Target, a HicB-like antitoxin domain-containing protein from Cyanophyceae: MPTLFFLVIIIKQIIYKTIMKGELTAIIEAAEEGRYWAICREIPGANGQGETIEEAKKSLKSAIQLIFEDRLADIDRGLPKNAIKETISIP

Starting design, a 93-residue minibinder: SRPAQEVKELILKLIKILLIGLKAFAKKPYVNKKRAEEIIDEFEELYNIVDNAKDKDRSYFIQQLMKLLDILDELEDLIKQQRERREAAEAAQ

Backbone model:
Amino acid sequence: MPTLFFLVIIIKQIIYKTIMKGELTAIIEAAEEGRYWAICREIPGANGQGETIEEAKKSLKSAIQLIFEDRLADIDRGLPKNAIKETISIP
Amino acid sequence: SRPAQEVKELILKLIKILLIGLKAFAKKPYVNKKRAEEIIDEFEELYNIVDNAKDKDRSYFIQQLMKLLDILDELEDLIKQQRERREAAEAAQ
Repeated sequence: MPTLFFLVIIIKQIIYKTIMKGELTAIIEAAEEGRYWAICREIPGANGQGETIEEAKKSLKSAIQLIFEDRLADIDRGLPKNAIKETISIP
Repeated sequence: SRPAQEVKELILKLIKILLIGLKAFAKKPYVNKKRAEEIIDEFEELYNIVDNAKDKDRSYFIQQLMKLLDILDELEDLIKQQRERREAAEAAQ
């Protein structure tokens, strides 16, 4: 397996932890019927919603976590999902 | 600020490490070398933007981390392409 591939995985994990460790900027807008819509200044495409500001922020945080989890999971998409991995002992 | 400087320094360090690995990878058989050079140029461009940034807050450098993630996606595609080319060549033997 290529060493650069694992370096990329490790570095993505470092970036994810760095982004999620600190504060991110939520921009929140009141929507119809008293609901709220939230976006993140730093992470395009991330959005959330809720019936309170706090719910919208939690929804946004969850969306960000899913975005990063999905990007990390893409590494395994090149393997058959039913692949069998076994260890062979050599006496 | 110290939080901004920490992210700035992290970006610069990560790009340096990635460039070393990518330049070595680009020499391997079955690599799309033109694409590898394009990705090297993208890393170097981002490095220069971050290195020369003045009076920027943490939010700015987090946005640069998101750009780094996009370049890393391109690098993953290059690595996947190389694997596929190698496997195809082995299957033809």

The binder's first and third helices lay along a largely hydrophobic target helix, from Leu4 to Ile19. The third also reached the target's Glu42, Ile43, Phe68 and Arg71. Nothing was tested at the bench; all structures and effects on binding are predictions.

Each candidate was built from and compared with the best design so far, the parent sequence, and its swaps were dropped unless it became the new parent. Swapped residues are the binder's, and the partners they touched are the target's.

## Candidate 1

The swaps were Leu10 to Asn, Ile62 to Tyr, Met66 to His and Glu76 to Tyr. Leu10 had touched Ile14 and Thr18; Ile62, Ile19 and Glu42; Met66, Ile19, Ile43 and Phe68. Glu76 had met Val8 and paired with Lys12.

For this variant, we'd expect far weaker binding than the parent's. Asn10 lost contact, His66 only grazed the target, Tyr62 traded Ile19 for Leu24, and Tyr76 lay on Phe5 with no salt bridge. Lost hydrophobic packing probably contributed.

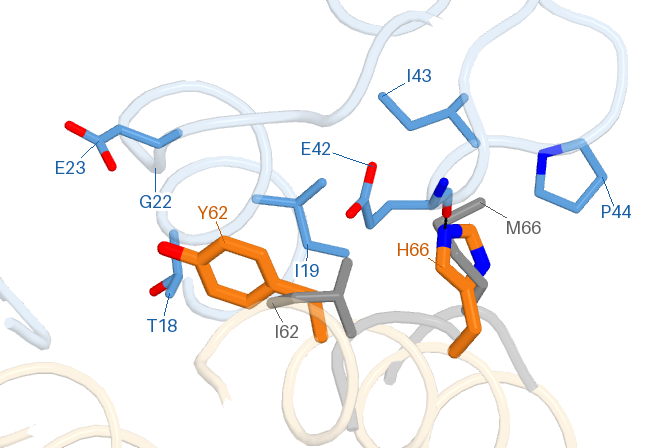
Ile62 to Tyr and Met66 to His near target Ile19, Glu42 and Ile43, with old side chains gray, new ones orange and target residues blue. Each close-up shows one of several predicted models, with close polar atoms joined by dashes; a bond that most other predictions lack is treated as absent in the text.

## Candidate 2

This candidate changed Pro3 to Glu, Ile17 to Lys, Glu37 to Gln and Glu76 to Gln. Only Ile17, against Leu7, and Glu76, at Val8 and Lys12, had been in contact.

As modelled, it may well bind more tightly, and it became the parent. Lys17 only brushed Leu7, but Gln76 kept Val8 and hydrogen-bonded to Lys12 and the backbone of Ile75 and Arg77. Binder Asp73 and Asp77 also engaged Arg77. Unlike a carboxylate, an amide can donate hydrogen bonds, which may have helped recruit this loop.

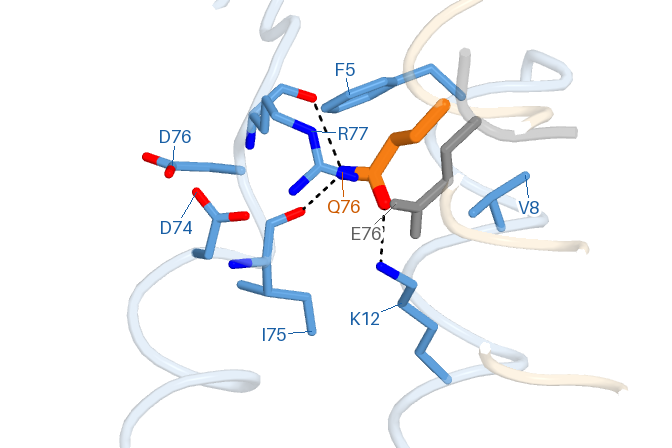
Glu76 to Gln beside target Val8, Lys12, Ile75 and Arg77.

## Candidate 3

Next came Leu14 to Gln, Glu42 to Met, Lys80 to Ala and Arg86 to Lys. Leu14 had rested on Ile11 and Ile15, and Lys80 on Gly78; the others had no lasting partner.

In a word, the prediction was better, and all these swaps were carried forward. Gln14 kept only Ile11, Ala80 met Arg77, and binder Leu69 and Leu72 gained Phe68 and Ile11 respectively. The helix may have seated more snugly, though no swap was isolated.

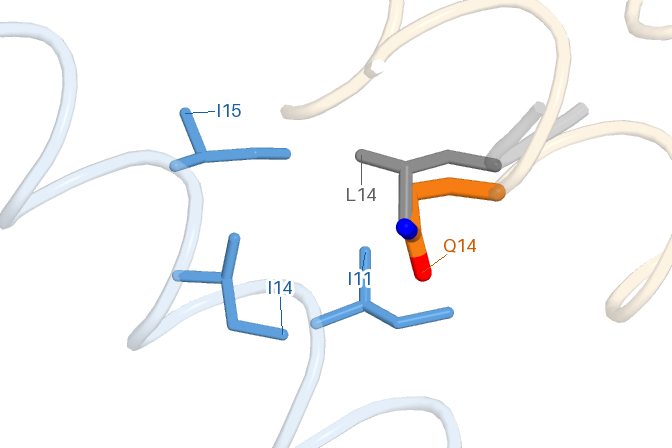
Leu14 to Gln near target Ile11, Ile14 and Ile15.

## Candidate 4

The swaps were Asp70 to Lys, Leu75 to Pro, Asp77 to Glu and Ile79 to Ala. The aspartates had paired with Arg71 and Arg77 respectively. Leu75 had covered Leu4 and Val8, and Ile79 had covered Leu4, Phe5 and Gly78.

What followed for predicted binding was severe impairment. Every swapped position lost contact and the pose shifted. Proline likely disturbed the helix just as its hydrophobic and charged anchors were removed.

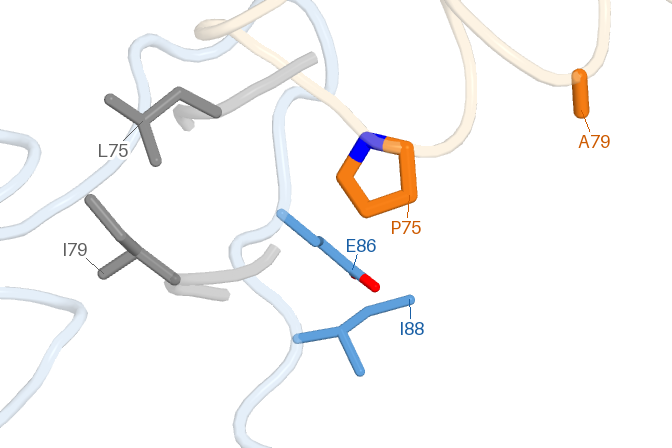
Ile79 to Ala and Leu75 to Pro, with the old binder laid onto the new pose and target Glu86 and Ile88 drawn.

## Candidate 5

This one changed Leu22 to Met, Asp73 to Arg, Asp77 to Asn and Arg83 to Pro. Leu22 had touched Leu4, Asp73 had paired with Lys12 and Arg71, Asp77 with Arg77, and Arg83 had bonded to Leu79's backbone.

We'd expect weaker binding here. Arg73 paired with Asp74 but sat near the like-charged Arg77, to which Asn77 kept only a hydrogen bond. Met22 skimmed Leu4 and Pro83 lost contact. This basic patch probably preferred acidic partners.

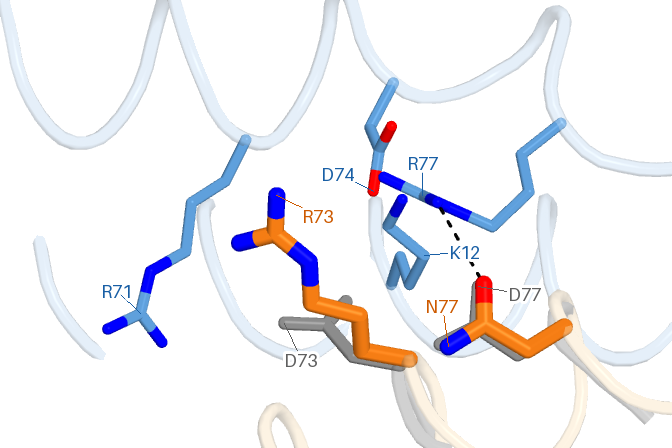
Asp73 to Arg and Asp77 to Asn near target Lys12, Arg71, Asp74 and Arg77.

## Candidate 6

The only swap was Arg58 to Asn. The arginine had touched Gly22 and bonded to the backbone of Thr18 and Glu23.

Taken alone, this variant may well bind as tightly as the parent, going by the prediction. Asn58 held no lasting contact, suggesting that those hydrogen bonds added little net benefit.

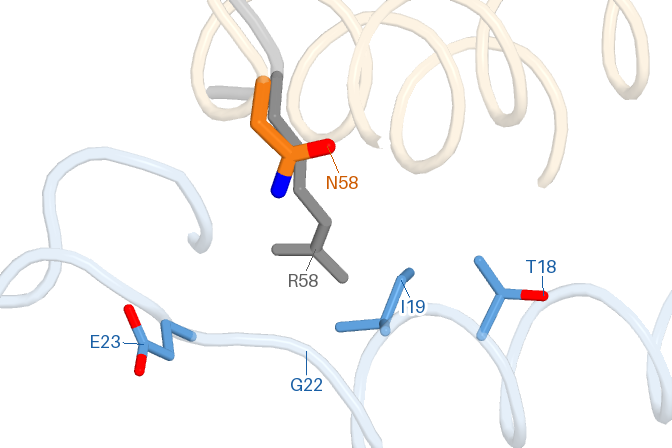
Arg58 to Asn near target Thr18, Gly22 and Glu23.

## Candidate 7

The single swap was Leu75 to Lys, where leucine had covered Leu4 and Val8.

Summed up in a word, predicted binding was worse. Lys75 reached the same partners, but binder Ile79 lost Phe5 and binder Leu69 lost Arg71. A charged, flexible chain was probably a poor cover for this nonpolar surface.

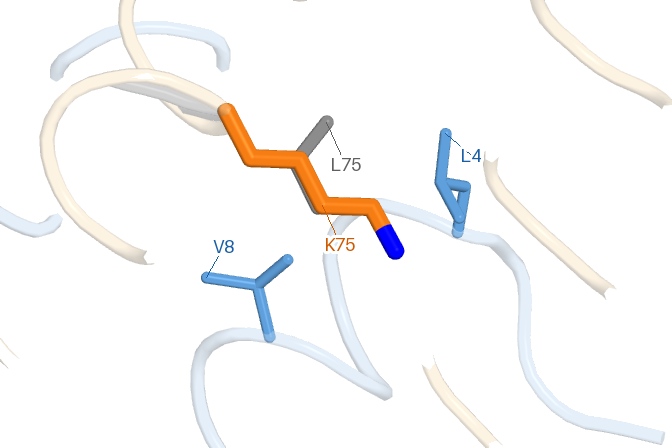
Leu75 to Lys against target Leu4 and Val8.

## Candidate 8

The binder was changed by Gln63 to Glu, at a position resting against Glu42.

The computed result was no net effect. Glu63 added a salt bridge to Arg41 while staying against Glu42, whose like charge may have offset the gain.

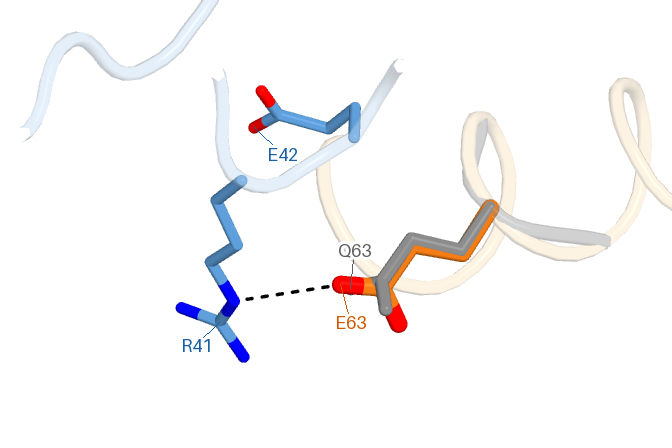
Gln63 to Glu beside target Arg41 and Glu42.

## Candidate 9

The swaps were Leu65 to Met, Gln76 to Glu, Asp77 to Glu and Arg83 to Glu. Leu65 had touched Ile15, Thr18 and Ile19. Gln76 had bonded to Lys12, Asp74 and Arg77, Asp77 had paired with Arg77, and Arg83 had held Leu79.

For this variant, we'd expect weaker binding. Met65 kept its partners and Glu76 paired with Lys12, but none of the new glutamates held the loop around Arg77. Releasing that loop was the likely cost.

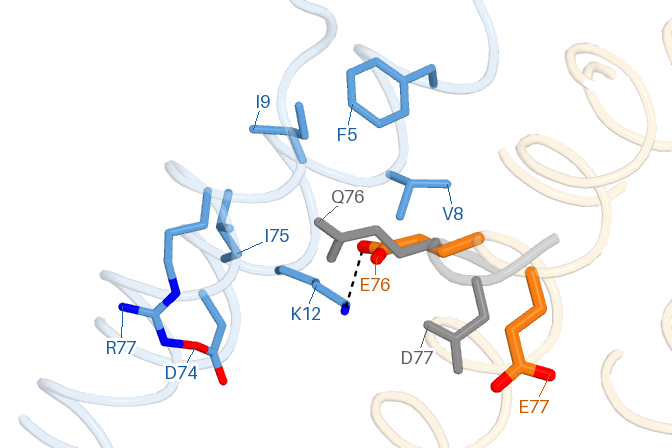
Gln76 to Glu and Asp77 to Glu near target Lys12, Asp74 and Arg77.

## Candidate 10

This candidate changed Gln14 to Asp, Leu18 to Phe, Leu72 to Gln and Gln76 to Lys. Gln14, Leu18 and Leu72 had all touched Ile11, with Leu18 also on Leu7 and Leu72 on Val8 and Lys12. Gln76 had linked Lys12 to the loop.

As modelled, it may well bind far less tightly. Asp14 stayed on Ile11 and Phe18 added Val8, but Gln72 kept only Lys12, and Lys76 lost the hydrogen bonds and faced Arg77. Charge repulsion and extra polarity at the hydrophobic helix plausibly combined.

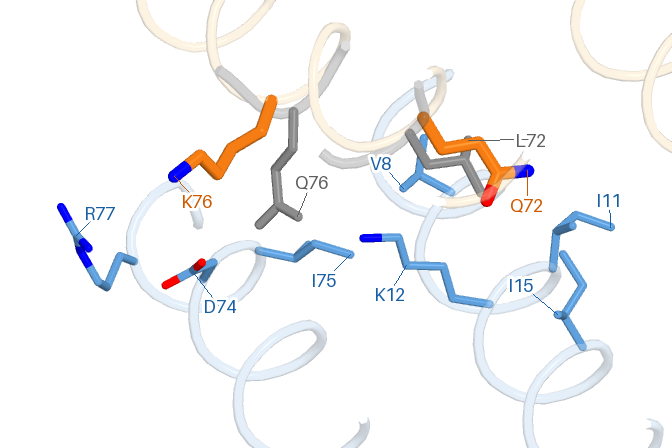
Gln76 to Lys and Leu72 to Gln near target Val8, Ile11, Lys12 and Arg77.

## Candidate 11

The swaps were Gly21 to Ala, Ile62 to Phe, Ala80 to Arg and Glu87 to Met. Gly21 had grazed Leu4, and Glu87 had grazed Lys81. Ile62 had sat on Ile19 and Glu42, and Ala80 on Arg77.

The one-word prediction was worse. Ala21 also brushed Leu7, Arg80 moved to Gly78 and Met87 settled on Lys81. Phe62, like the earlier tyrosine, left Ile19 and reached Leu24, hinting that a ring was too bulky here.

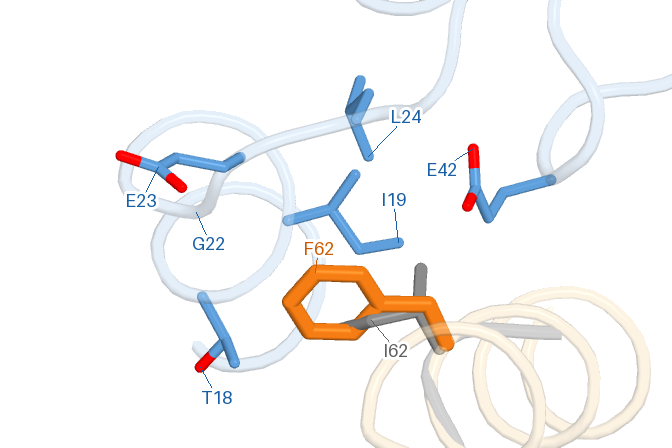
Ile62 to Phe near target Ile19, Gly22, Leu24 and Glu42.

## Candidate 12

The binder was changed by Gln14 to Met, Gln63 to Glu, Gln76 to Glu and Ala80 to Lys. The old residues had touched, in order, Ile11, Glu42, Lys12 plus the loop, and Arg77.

What followed was a predicted impairment. Met14 added Ile15 and Glu63 paired with Arg41, but Glu76 held only Lys12 and Lys80 lost contact. Since Glu63 alone had been neutral, the loosened grip on the loop was again a likely cause.

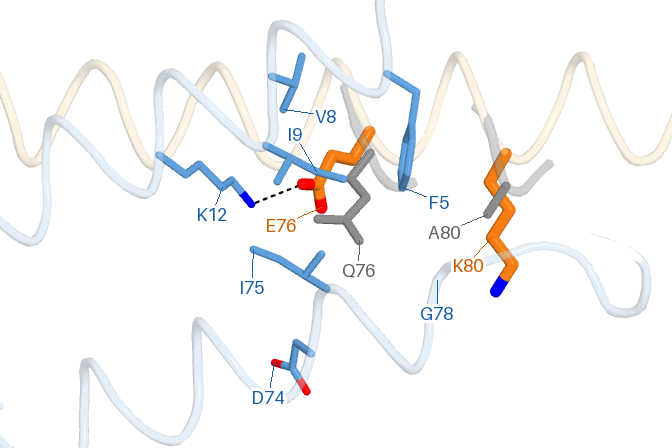
Gln76 to Glu and Ala80 to Lys near target Lys12, Asp74 and Gly78.

## Candidate 13

The only swap was Ile62 to Val, at the contact with Ile19 and Glu42.

We'd expect stronger binding from this variant, which became the parent. Val62 kept the same partners, so the contacts did not explain the gain. Losing a carbon may have eased a tight fit.

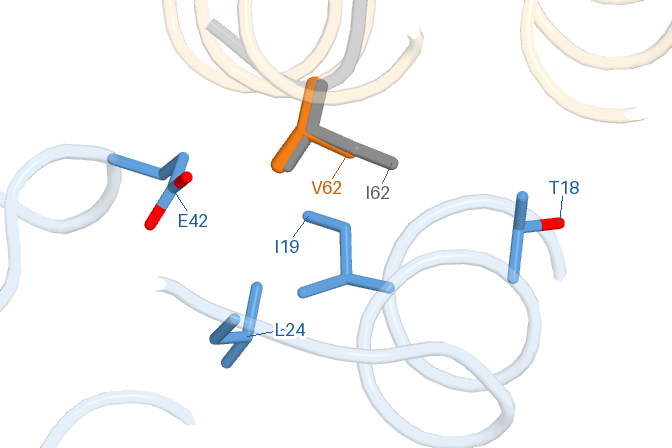
Ile62 to Val near target Ile19, Leu24 and Glu42.

## Candidate 14

The swaps were Arg58 to Lys, Ser59 to Glu, Val62 to Ile and Leu65 to Asp. Arg58 had bonded to the backbone of Thr18, Ile19 and Glu23, and Ser59 to Glu42. Val62 had touched Ile19 and Glu42, and Leu65 had covered Ile15, Thr18 and Ile19.

By prediction, this variant may well bind far less tightly. Lys58 lost the backbone bonds, and Glu59 gained Arg41 and Thr25 but sat near the like-charged Glu42. Ile62 kept its partners, while Asp65 retained only Ile15. A carboxylate on that hydrophobic surface was probably costly.

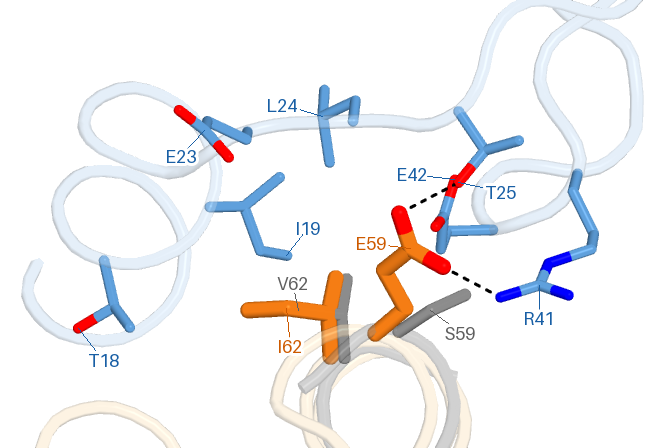
Ser59 to Glu and Val62 to Ile near target Ile19, Thr25, Arg41 and Glu42.

## Candidate 15

This one changed Leu18 to Ile, Arg58 to Tyr, Arg83 to Val and Glu87 to Ser. Leu18 had touched Leu7 and Ile11, Arg58 and Arg83 had bonded to target backbone, and Glu87 had paired with Lys81.

In a word, the prediction was neutral. Ile18 kept its partners, Tyr58 lay on Glu23, Val83 rested on Lys81, and Ser87 only brushed it. The lost polar bonds, at the interface's ends, were apparently dispensable.

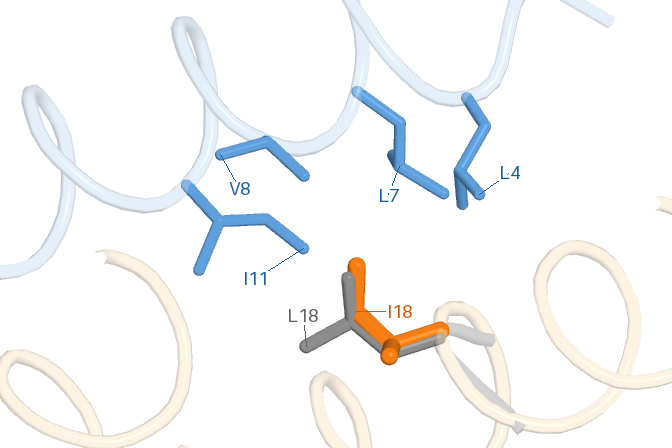
Leu18 to Ile near target Leu7 and Ile11.

## Candidate 16

The swaps were Gln14 to Met, Asp55 to Gly, Val62 to Ile and Glu74 to Lys. Gln14 had touched Ile11, and Val62 had touched Ile19 and Glu42; the others had no lasting partner.

The computed consequence was impaired binding. Met14 added Ile15 and Ile62 kept its partners, while binder Arg83 lost Leu79. Reversing the favorable valine swap probably contributed.

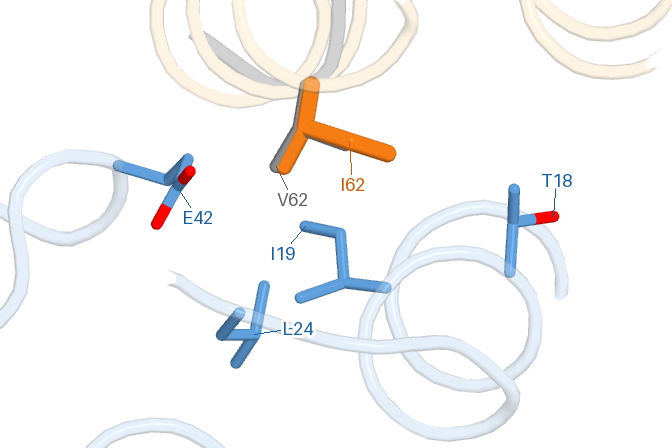
Val62 to Ile near target Ile19, Leu24 and Glu42.

## What the predictions favor

Candidate 13 was the best overall, with a confidently modelled interface and far better predicted binding than the start. It carried the swaps of candidates 2 and 3, plus Val62.

Final sequence: SREAQEVKELILKQIKKLLIGLKAFAKKPYVNKKRAQEIIDMFEELYNIVDNAKDKDRSYFVQQLMKLLDILDELQDLIAQQRERKEAAEAAQ

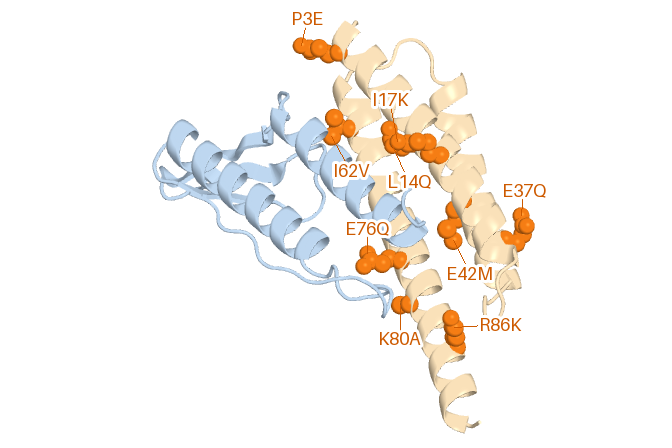
The final complex, with the target pale blue, the binder pale orange and side chains that differ from the start as orange spheres.

The predictions favor nonpolar side chains along the target's Leu4 to Ile19 helix, supplied by binder Leu10, Leu18, Leu65, Leu69, Leu72, Leu75 and Ile79, with Met66 on target Ile43 and Phe68. Single swaps supported leucine over lysine at 75 and valine over isoleucine at 62; the other preferences were inferred from grouped swaps.

They also favor binder aspartates at 70, 73 and 77, facing target Lys12, Arg71 and Arg77, and Gln76 linking Lys12 to the loop backbone. Binder positions 58, 63, 83 and 87 looked tolerant, and an added salt bridge did not guarantee a gain. The changes to avoid appear to be charges on the hydrophobic face, positive residues near target Arg77, rings at binder position 62 and proline in the third helix.